Side-chain replacements in a nanobody against an Arthrobacter N-acetyltransferase

Target, a RimJ/RimL family protein N-acetyltransferase from Arthrobacter: MLLKAATPEDLGAYLHGGAESLAAVLGVSIPAGWPEYPWLIDFTLKALLKQPGQAEWRMYYFLDPELGVLLGSGGYKGPPKNGTVEIGYEIAPGFRGQGYATAAVRQLVDRAFNTVEVAAVEARTLPHTNASGAVLTKAGFACQGIVPDEQTGQAWLWRKTRPEHDP

Starting nanobody (VHH): EVQLLESGGGEVQPGGSLRLSCAASGFTISTYSMSWYRQAPGKQREWVSEINDDGRTNYAESVKGRFTISRDNAKNTLYLQMSSLRAEDTAVYYCAKHANAGGLIYYLHWGQGTLVTVKP

The predicted pose of the binder on its target:
């Protein structure tokens, strides 16, 4: 699985020419049911046009170069704040249940910890047992309990801290 | 375009029942986690119930045994059957769609809400 940071060129290609234009720019096929959040593509383009230096802390495509397909997308909800980044992801419907979500989360965590300022990676779920909690558990996150959430009122916060002997 | 349209709210006496509906368009509800939330005046939004893509249901402790979430896949409609209503259940009720089937709070789509008033 290859994580590729979204750029204004590829985001613009999707917004103006849809999945076919994005496929041409990325050199992969775009599966049915992706993207779940088309508005996020526009939002990300606007954010990168305002602050181009933040591309590494925004949206990534999850690619399989051998199969020539996009598996999903995800990334960070902005640059580190007090040593912490929050992640999210989506896996295209045809690729769910095959371990791709766990692989993407692990790579996002590893990428975040390559930045010395990052002490922790966080994610939020509904406040009950669910499939995303299972993915986060496999990736080494621990549930921290209920926190306030601006969108949902309450959420379970999941946290993975930098290993003590990080290289 | 994803749209969620709630209906079925209204006034009810304590101990009464209501059935809320959420008509969905722009996606197939059986392929996503769907939730009900509520927000009372001056309170933060509160999760009420979820049904995931495999049909498993989850409830907040405050509504267990009184509320039942369900869906009709042929009508692309989510339901909340509310029974034994109490004054504390007075709120605007919102339908919400999650990404994937997984319960991740990445981004959600929200309906406009429907008001339920349980008379004191």
């Amino acid at each position: 699985m290859l994580l590729k940071a979204a750029t204004p060129e590829d985001l613009g290609a999707y917004l103006h020419g849809g999945a076919e234009s994005l496929a041409a720019v990325l050199g992969v096929s775009i599966p049915a049911g992706w993207p779940e959040y088309p508005w996020l593509i526009d939002f990300t383009l606007k954010a990168l046009l305002k602050q181009p230096g933040q591309a590494e802390w925004r949206m990534y495509y999850f690619l399989d170069p051998e199969l020539g397909v996009l598996l999903g997308s995800g990334g960070y909800k902005g640059p580190p704040k007090n040593g912490t980044v929050e992640i999210g992801y989506e896996i295209a419907p045809g690729f769910r249940g095959q371990g791709y979500a766990t692989a993407a989360v692990r790579q996002l965590v590893d990428r975040a910890f390559n930045t010395v300022e990052v002490a922790a990676v966080e994610a939020r779920t509904l406040p009950h047992t669910n499939a995303s909690g299972a993915v986060l558990t496999k990736a080494g996150f621990a549930c921290q309990g209920i926190v306030p959430d601006e969108q949902t009122g309450q959420a379970w916060l999941w946290r993975k801290t930098r290993p003590e002997h990080d290289p | 375009e994803v749209q969620l349209l709630e209906s079925g709210g209204g006034e009810v006496q304590p101990g009464g029942s209501l059935r809320l509906s959420c008509a969905a368009s722009g996606f197939t509800i059986s392929t996503y986690s769907m939730s009900w939330y509520r927000q009372a005046p001056g309170k933060q939004r509160e999760w009420v119930s979820e049904i995931n893509d495999d049909g498993r249901t989850n409830y907040a402790e405050s509504v267990k045994g009184r509320f039942t979430i369900s869906r009709d896949n042929a009508k692309n409609t989510l339901y909340l059957q509310m029974s034994s209503l109490r004054a504390e259940d007075t709120a605007v009720y919102y339908c919400a769609k999650h990404a994937n089937a997984g319960g991740l709070i990445y981004y959600l789509h929200w309906g406009q809400g429907t008001l339920v008033t349980v008379k004191p």

The site includes target aromatics Y37, W39 and Y89, the acidic E36, the stretch from R124 to H128, and a loop around T152. Binder CDR3 supplies most of the starting contacts, many through its backbone, while framework and CDR2 residues cover target L126 to H128. Numbering is sequential along each chain and follows no antibody scheme. All structures are computed, and each statement about binding is a prediction drawn from a modelled interface, not a measurement.

1. The first candidate combines E50R in CDR2 with A101K in CDR3, and predicted binding is reduced relative to the start. Binder E50 originally packs against target L126 and hydrogen-bonds to H128, while binder A101 grazes target R96. The candidate cannot be placed reliably, so a lost hydrogen bond and repulsion from R96 are only possible explanations.

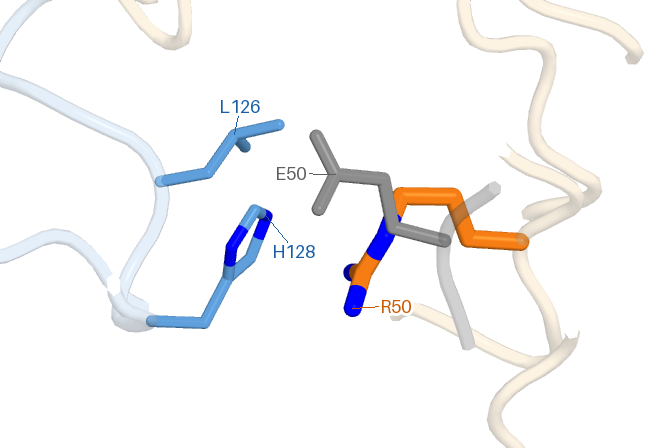
E50R beside target L126 and H128, with the old side chain in gray, the new one in orange and target residues in blue. In every panel, a dashed line is a polar contact in that particular model; the text follows the consensus of the predictions, so the two can differ.

2. With D53R in CDR2 and A101W in CDR3, the modelled interaction gets much stronger. Binder D53 has no stable partner, whereas R53 forms a salt bridge with target E36, hydrogen-bonds to its backbone and packs against target Y37. Binder W101 lies against target L40, M59, G74, G75, Y76, G88 and Y89, where the glycines plausibly leave room for a broad ring. The pose shifts, and binder Y32 loses its hold on target E36. Either replacement may drive the gain, and both are carried forward in the current lead.

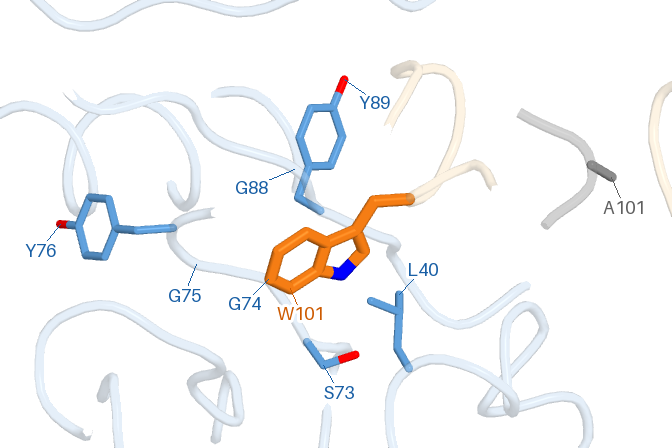
A101W among target L40, G74, G75, Y76, G88 and Y89, with the old binder laid onto the new pose.

3. The CDR3 pair G103S and Y107D sharply reduces predicted binding. In the current lead, the backbone of G103 hydrogen-bonds to target S132, and binder Y107 rests against target W39, F43 and Q151. No dependable pose emerges for the candidate. Aspartate seems a poor substitute for a ring among aromatics, but its effect is not separated from that of serine.

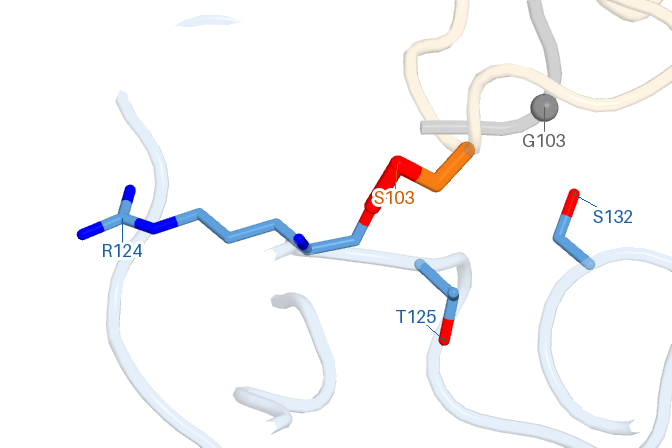
G103S with target R124, T125 and S132.

4. G102E, also in CDR3, makes the modelled interaction much weaker. The glycine backbone bridges target Y37 and Y89 through hydrogen bonds. The glutamate's position is uncertain, but an added side chain may crowd this stretch or restrict a conformation that glycine allows.

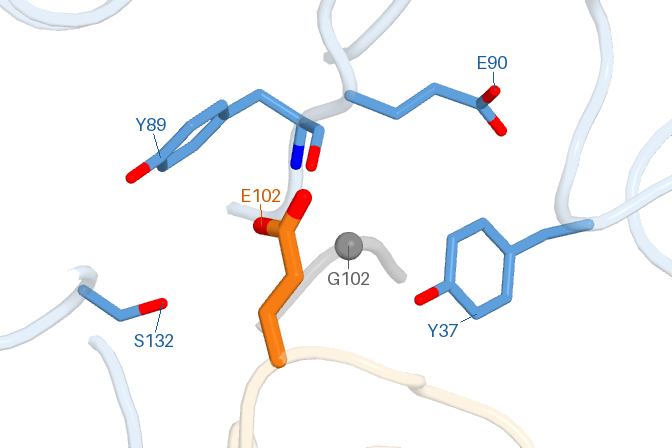
G102E near target Y37, Y89, E90 and S132, with the candidate laid onto the earlier pose.

5. When L104I and L108T are made together in CDR3, predicted binding is greatly reduced. Binder residue 104 keeps target Y89, loses A123 and gains a backbone hydrogen bond to S132. Binder L108 pairs its backbone with that of target Q151 and packs against T152, whereas T108 only brushes them here. Binder N100 also loses target Y37 and W39, and binder W47 loses L126, which suggests that the combination disturbs how this loop sits.

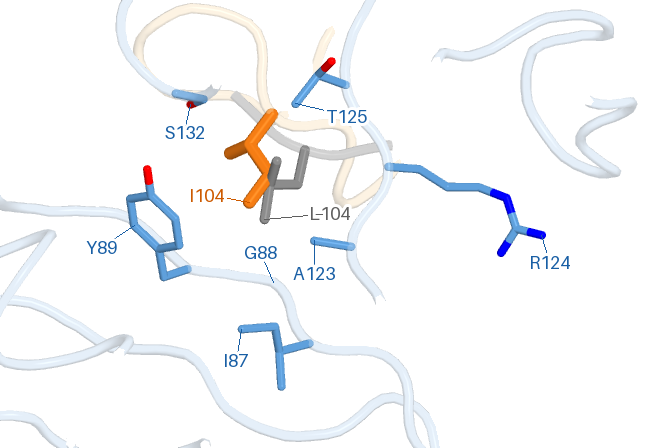
L104I with target G88, Y89, A123 and S132.

6. Combining R53A in CDR2 with N100T in CDR3 leaves a much weaker modelled interaction. Alanine gives up the salt bridge to target E36 and the arginine's other contacts. Threonine keeps the backbone hydrogen bond to target W39 but no longer packs against target Y37, and binder W101 loses target Y76. The missing charge pair is a likely contributor, though neither replacement is isolated.

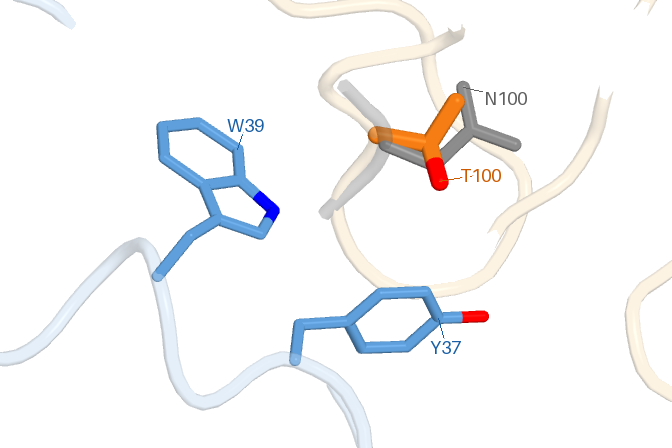
N100T beside target Y37 and W39.

7. A99F and L104I are paired in CDR3, and predicted binding is improved. Like the alanine, F99 touches target W39, but its ring may offer the tryptophan more surface. Binder I104 retains target Y89 and A123 and adds G88, presenting the same hydrophobic volume with different branching. The comparison does not divide the credit, and both replacements enter the current lead.

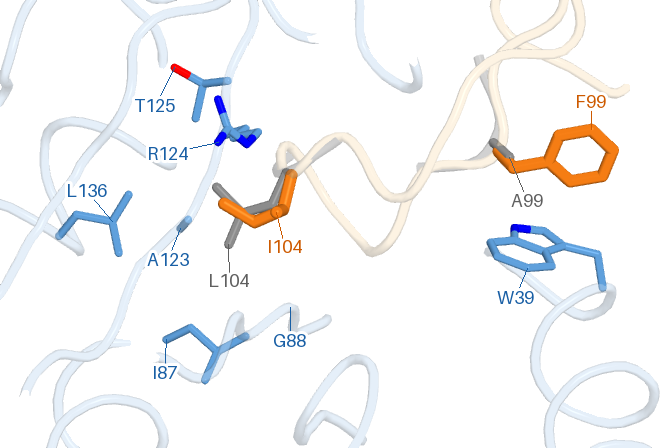
L104I and A99F with target W39, I87, G88, A123 and L136.

8. After G103E in CDR3, predicted binding is essentially unchanged. Where glycine makes a backbone hydrogen bond to target S132, glutamate packs against N130 and hydrogen-bonds to S132 and the backbone of A131 and S132. The cost of taking a carboxylate out of water may offset these bonds. The current lead keeps glycine, and the tolerance here points to Y107D as the likelier problem in candidate 3.

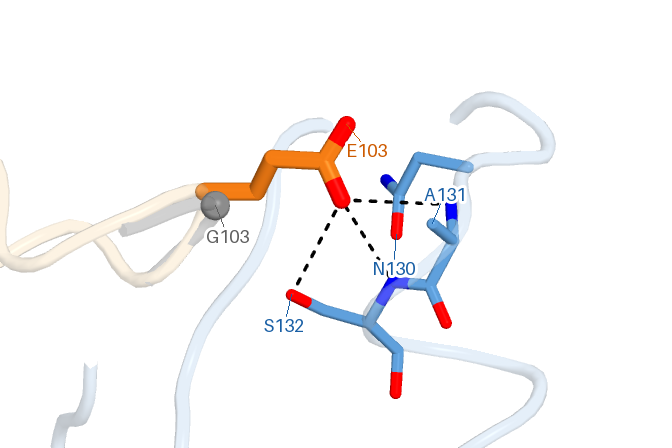
G103E beside target N130, A131 and S132.

9. The CDR3 replacements I105F and Y106S greatly weaken the modelled interaction. Binder I105 pairs its backbone with target R124 and packs against T125, L126 and T152. Binder Y106 sits among target W39, L40, F43 and K77 and hydrogen-bonds to R58. Serine probably cannot fill that space, and phenylalanine may crowd its own, but the pose is too uncertain to tell.

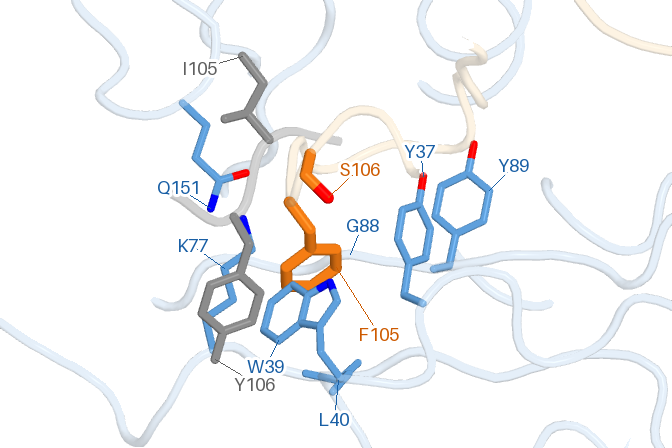
I105F and Y106S with target Y37, W39, L40, K77 and Y89.

10. L108T alone improves predicted binding and joins the current lead. Threonine preserves the backbone pairing with target Q151 and the packing against T152, and adds a hydrogen bond to the T152 backbone. Binder framework Y37 loses its own bond to that backbone and gains contact with target Q154. A small polar side chain appears to suit this target loop, but only in context: this design differs from the much weaker candidate 5 solely by A99F, so F99 matters when I104 and T108 are both present.

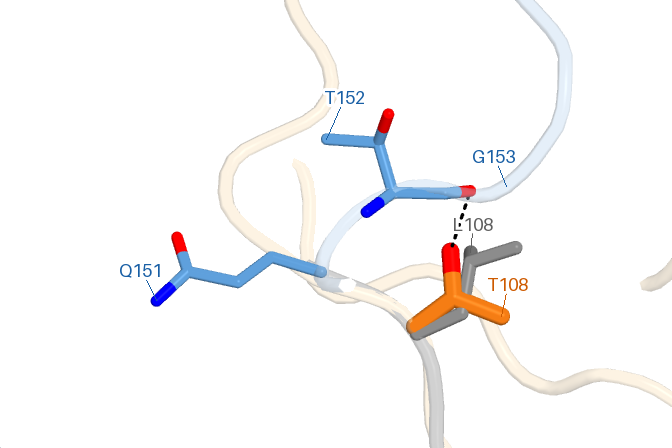
L108T against target Q151, T152 and G153.

11. With H98I near the start of CDR3, predicted binding falls steeply. Histidine packs against target L126, whereas isoleucine finds no lasting contact, and binder Y107 also loses target Q151. Shape or support of the loop may count for more here than hydrophobicity.

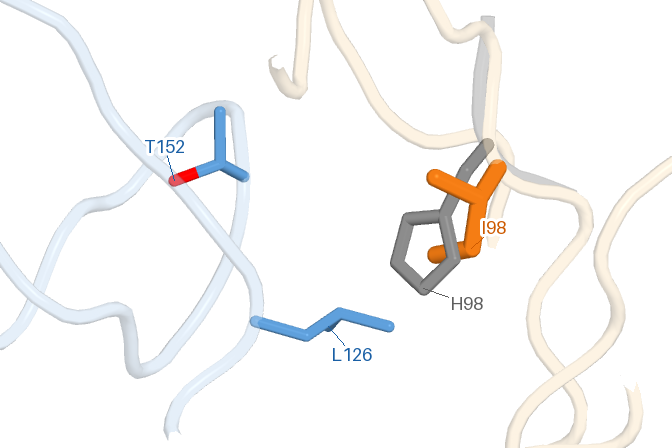
H98I near target L126 and T152.

12. N100W in CDR3 gives a much weaker modelled interaction. Tryptophan keeps the asparagine's packing against target Y37 and its backbone hydrogen bond to W39, and it also reaches L126. These contacts do not explain the loss.

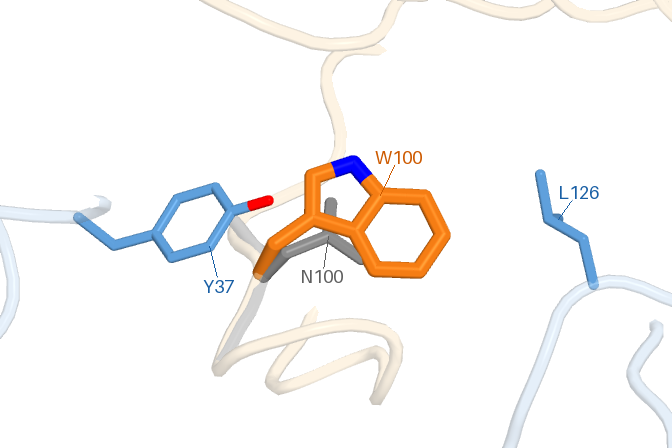
N100W with target Y37 and L126.

13. I104R in CDR3 reduces predicted binding by a wide margin. Isoleucine fits against target G88, Y89 and A123, and the arginine candidate has no trustworthy placement. A long, charged side chain is probably ill suited to this largely nonpolar strand surface.

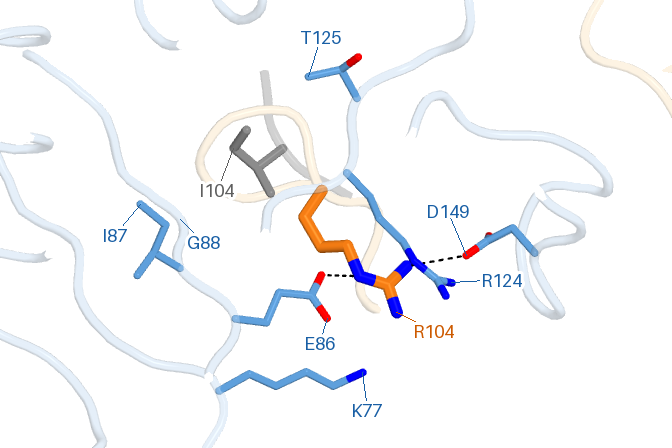
I104R with target K77, E86, G88, R124 and D149.

14. W101F makes the modelled interaction weaker. The smaller CDR3 ring keeps target L40, G74, G88 and Y89 but trades M59, G75 and Y76 for Y37, S73 and E90. Binder Y106 gains target G88 while losing F43 and its hydrogen bond to R58. Phenylalanine seems to fill the pocket less completely than tryptophan.

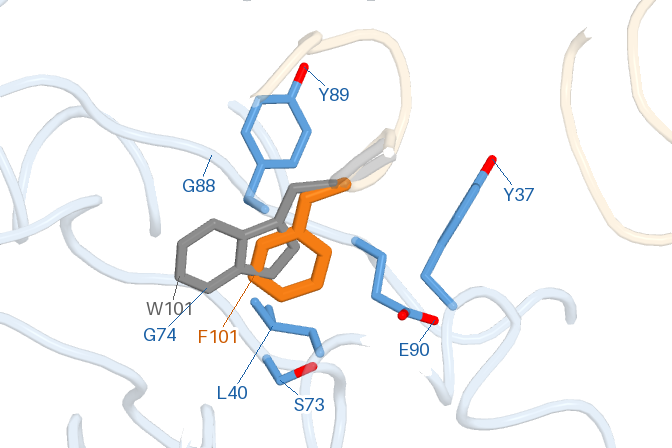
W101F among target Y37, L40, S73, G74, G88, Y89 and E90.

15. For G102F with Y106R, both in CDR3, predicted binding is greatly reduced. The replacements remove the glycine that bridges target Y37 and Y89 and the tyrosine that lies against target W39, L40, F43 and K77. No reliable pose is found. Crowding at binder position 102 and a positive charge near target R58 and K77 are both plausible causes.

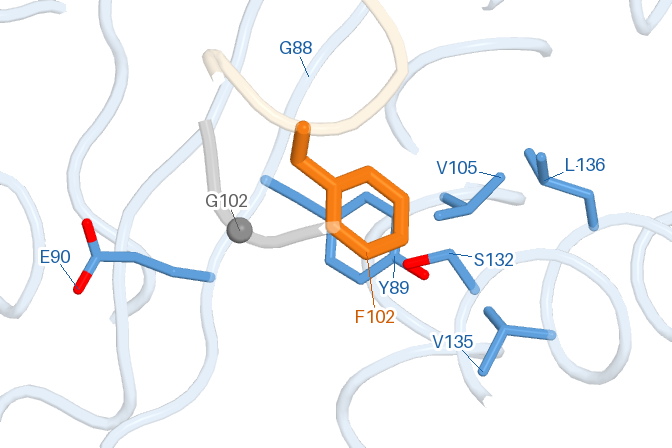
G102F near target G88, Y89, E90, S132 and L136, with the candidate laid onto the earlier pose.

16. G102R on its own makes the modelled interaction much weaker. Arginine forms a salt bridge with target E36 and keeps the backbone bond to target Y37, but it loses the pairing with Y89 and approaches the like-charged target R96. Neighbouring binder W101 loses target M59 and G74. Since acidic, aromatic and basic replacements all accompany large losses here, a need for glycine's size or flexibility is a better inference than charge alone.

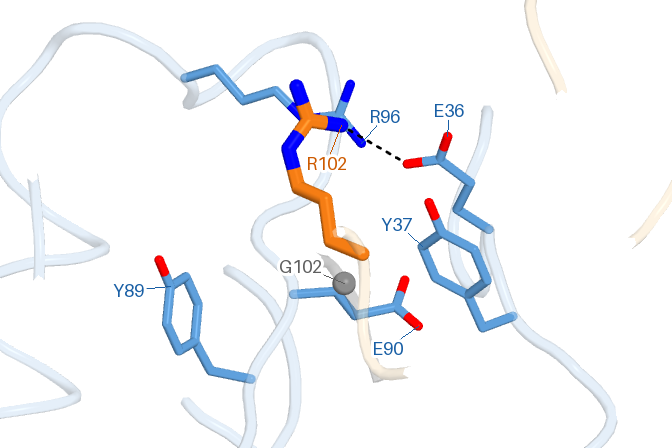
G102R with target E36, Y37, Y89, E90 and R96.

17. H98L and W101H together in CDR3 strongly reduce predicted binding. Leucine maintains the contact with target L126. Binder H101 keeps only Y89 of the tryptophan's partners and turns toward target E36, E90, I91 and R96, while binder R53 loses its hydrogen bond to the E36 backbone. The smaller, more polar ring's departure from the pocket is the likelier cause, although H98L may contribute.

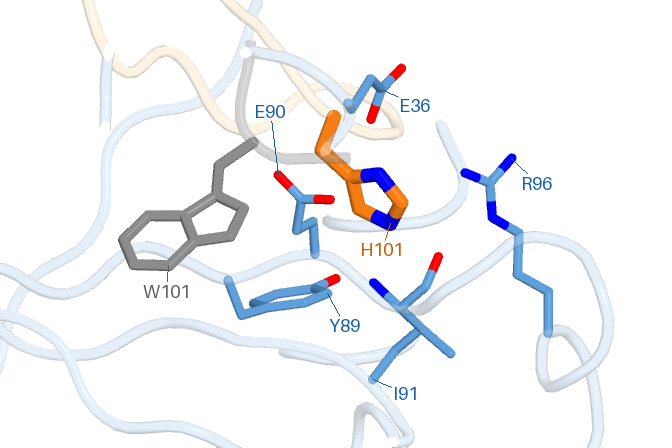
W101H with target E36, Y89, E90, I91 and R96, with the old binder laid onto the new pose.

The best design overall is candidate 10, which carries D53R, A99F, A101W, L104I and L108T. Its interface is modelled with confidence, and its predicted binding is much improved over the start.

Final nanobody: EVQLLESGGGEVQPGGSLRLSCAASGFTISTYSMSWYRQAPGKQREWVSEINRDGRTNYAESVKGRFTISRDNAKNTLYLQMSSLRAEDTAVYYCAKHFNWGGIIYYTHWGQGTLVTVKP

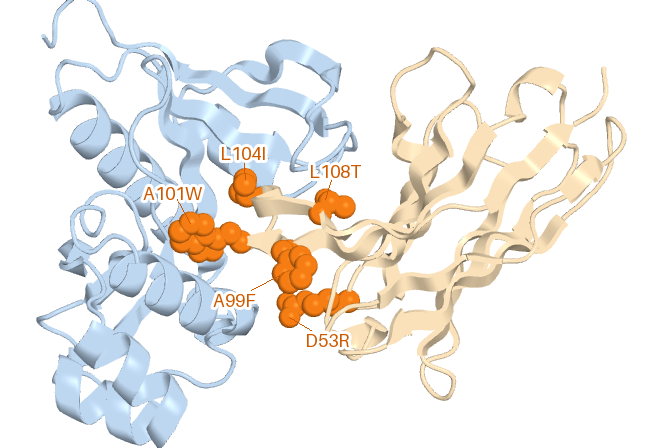
The whole final complex, with the target in pale blue, the binder in pale orange and side chains that differ from the start as orange spheres.

For this target, the predictions favor a CDR3 that combines hydrophobic packing with backbone hydrogen bonds. At its centre are a large aromatic, W101, in the pocket lined by target L40, M59, G74 to Y76, G88 and Y89, a glycine at 102, and aliphatic side chains at 104 and 105 against the target strands. Aromatics at binder 99, 106 and 107 gather around target W39. At the edges, the preferred design places R53 against target E36 and, with F99 present, a small hydrogen-bonding threonine at 108 against target T152. It retains binder W47, E50, N58 and H98 over target L126 to H128, and N100 against target Y37.

The predictions disfavor added bulk at binder 100 or 102, smaller rings at 101, arginine at 104 and isoleucine at 98. On the evidence of paired replacements only, they also disfavor giving up E50, R53, I105, Y106 or Y107. Position 103 accepts glutamate without predicted benefit, so additional contacts alone are not a reason to keep a replacement.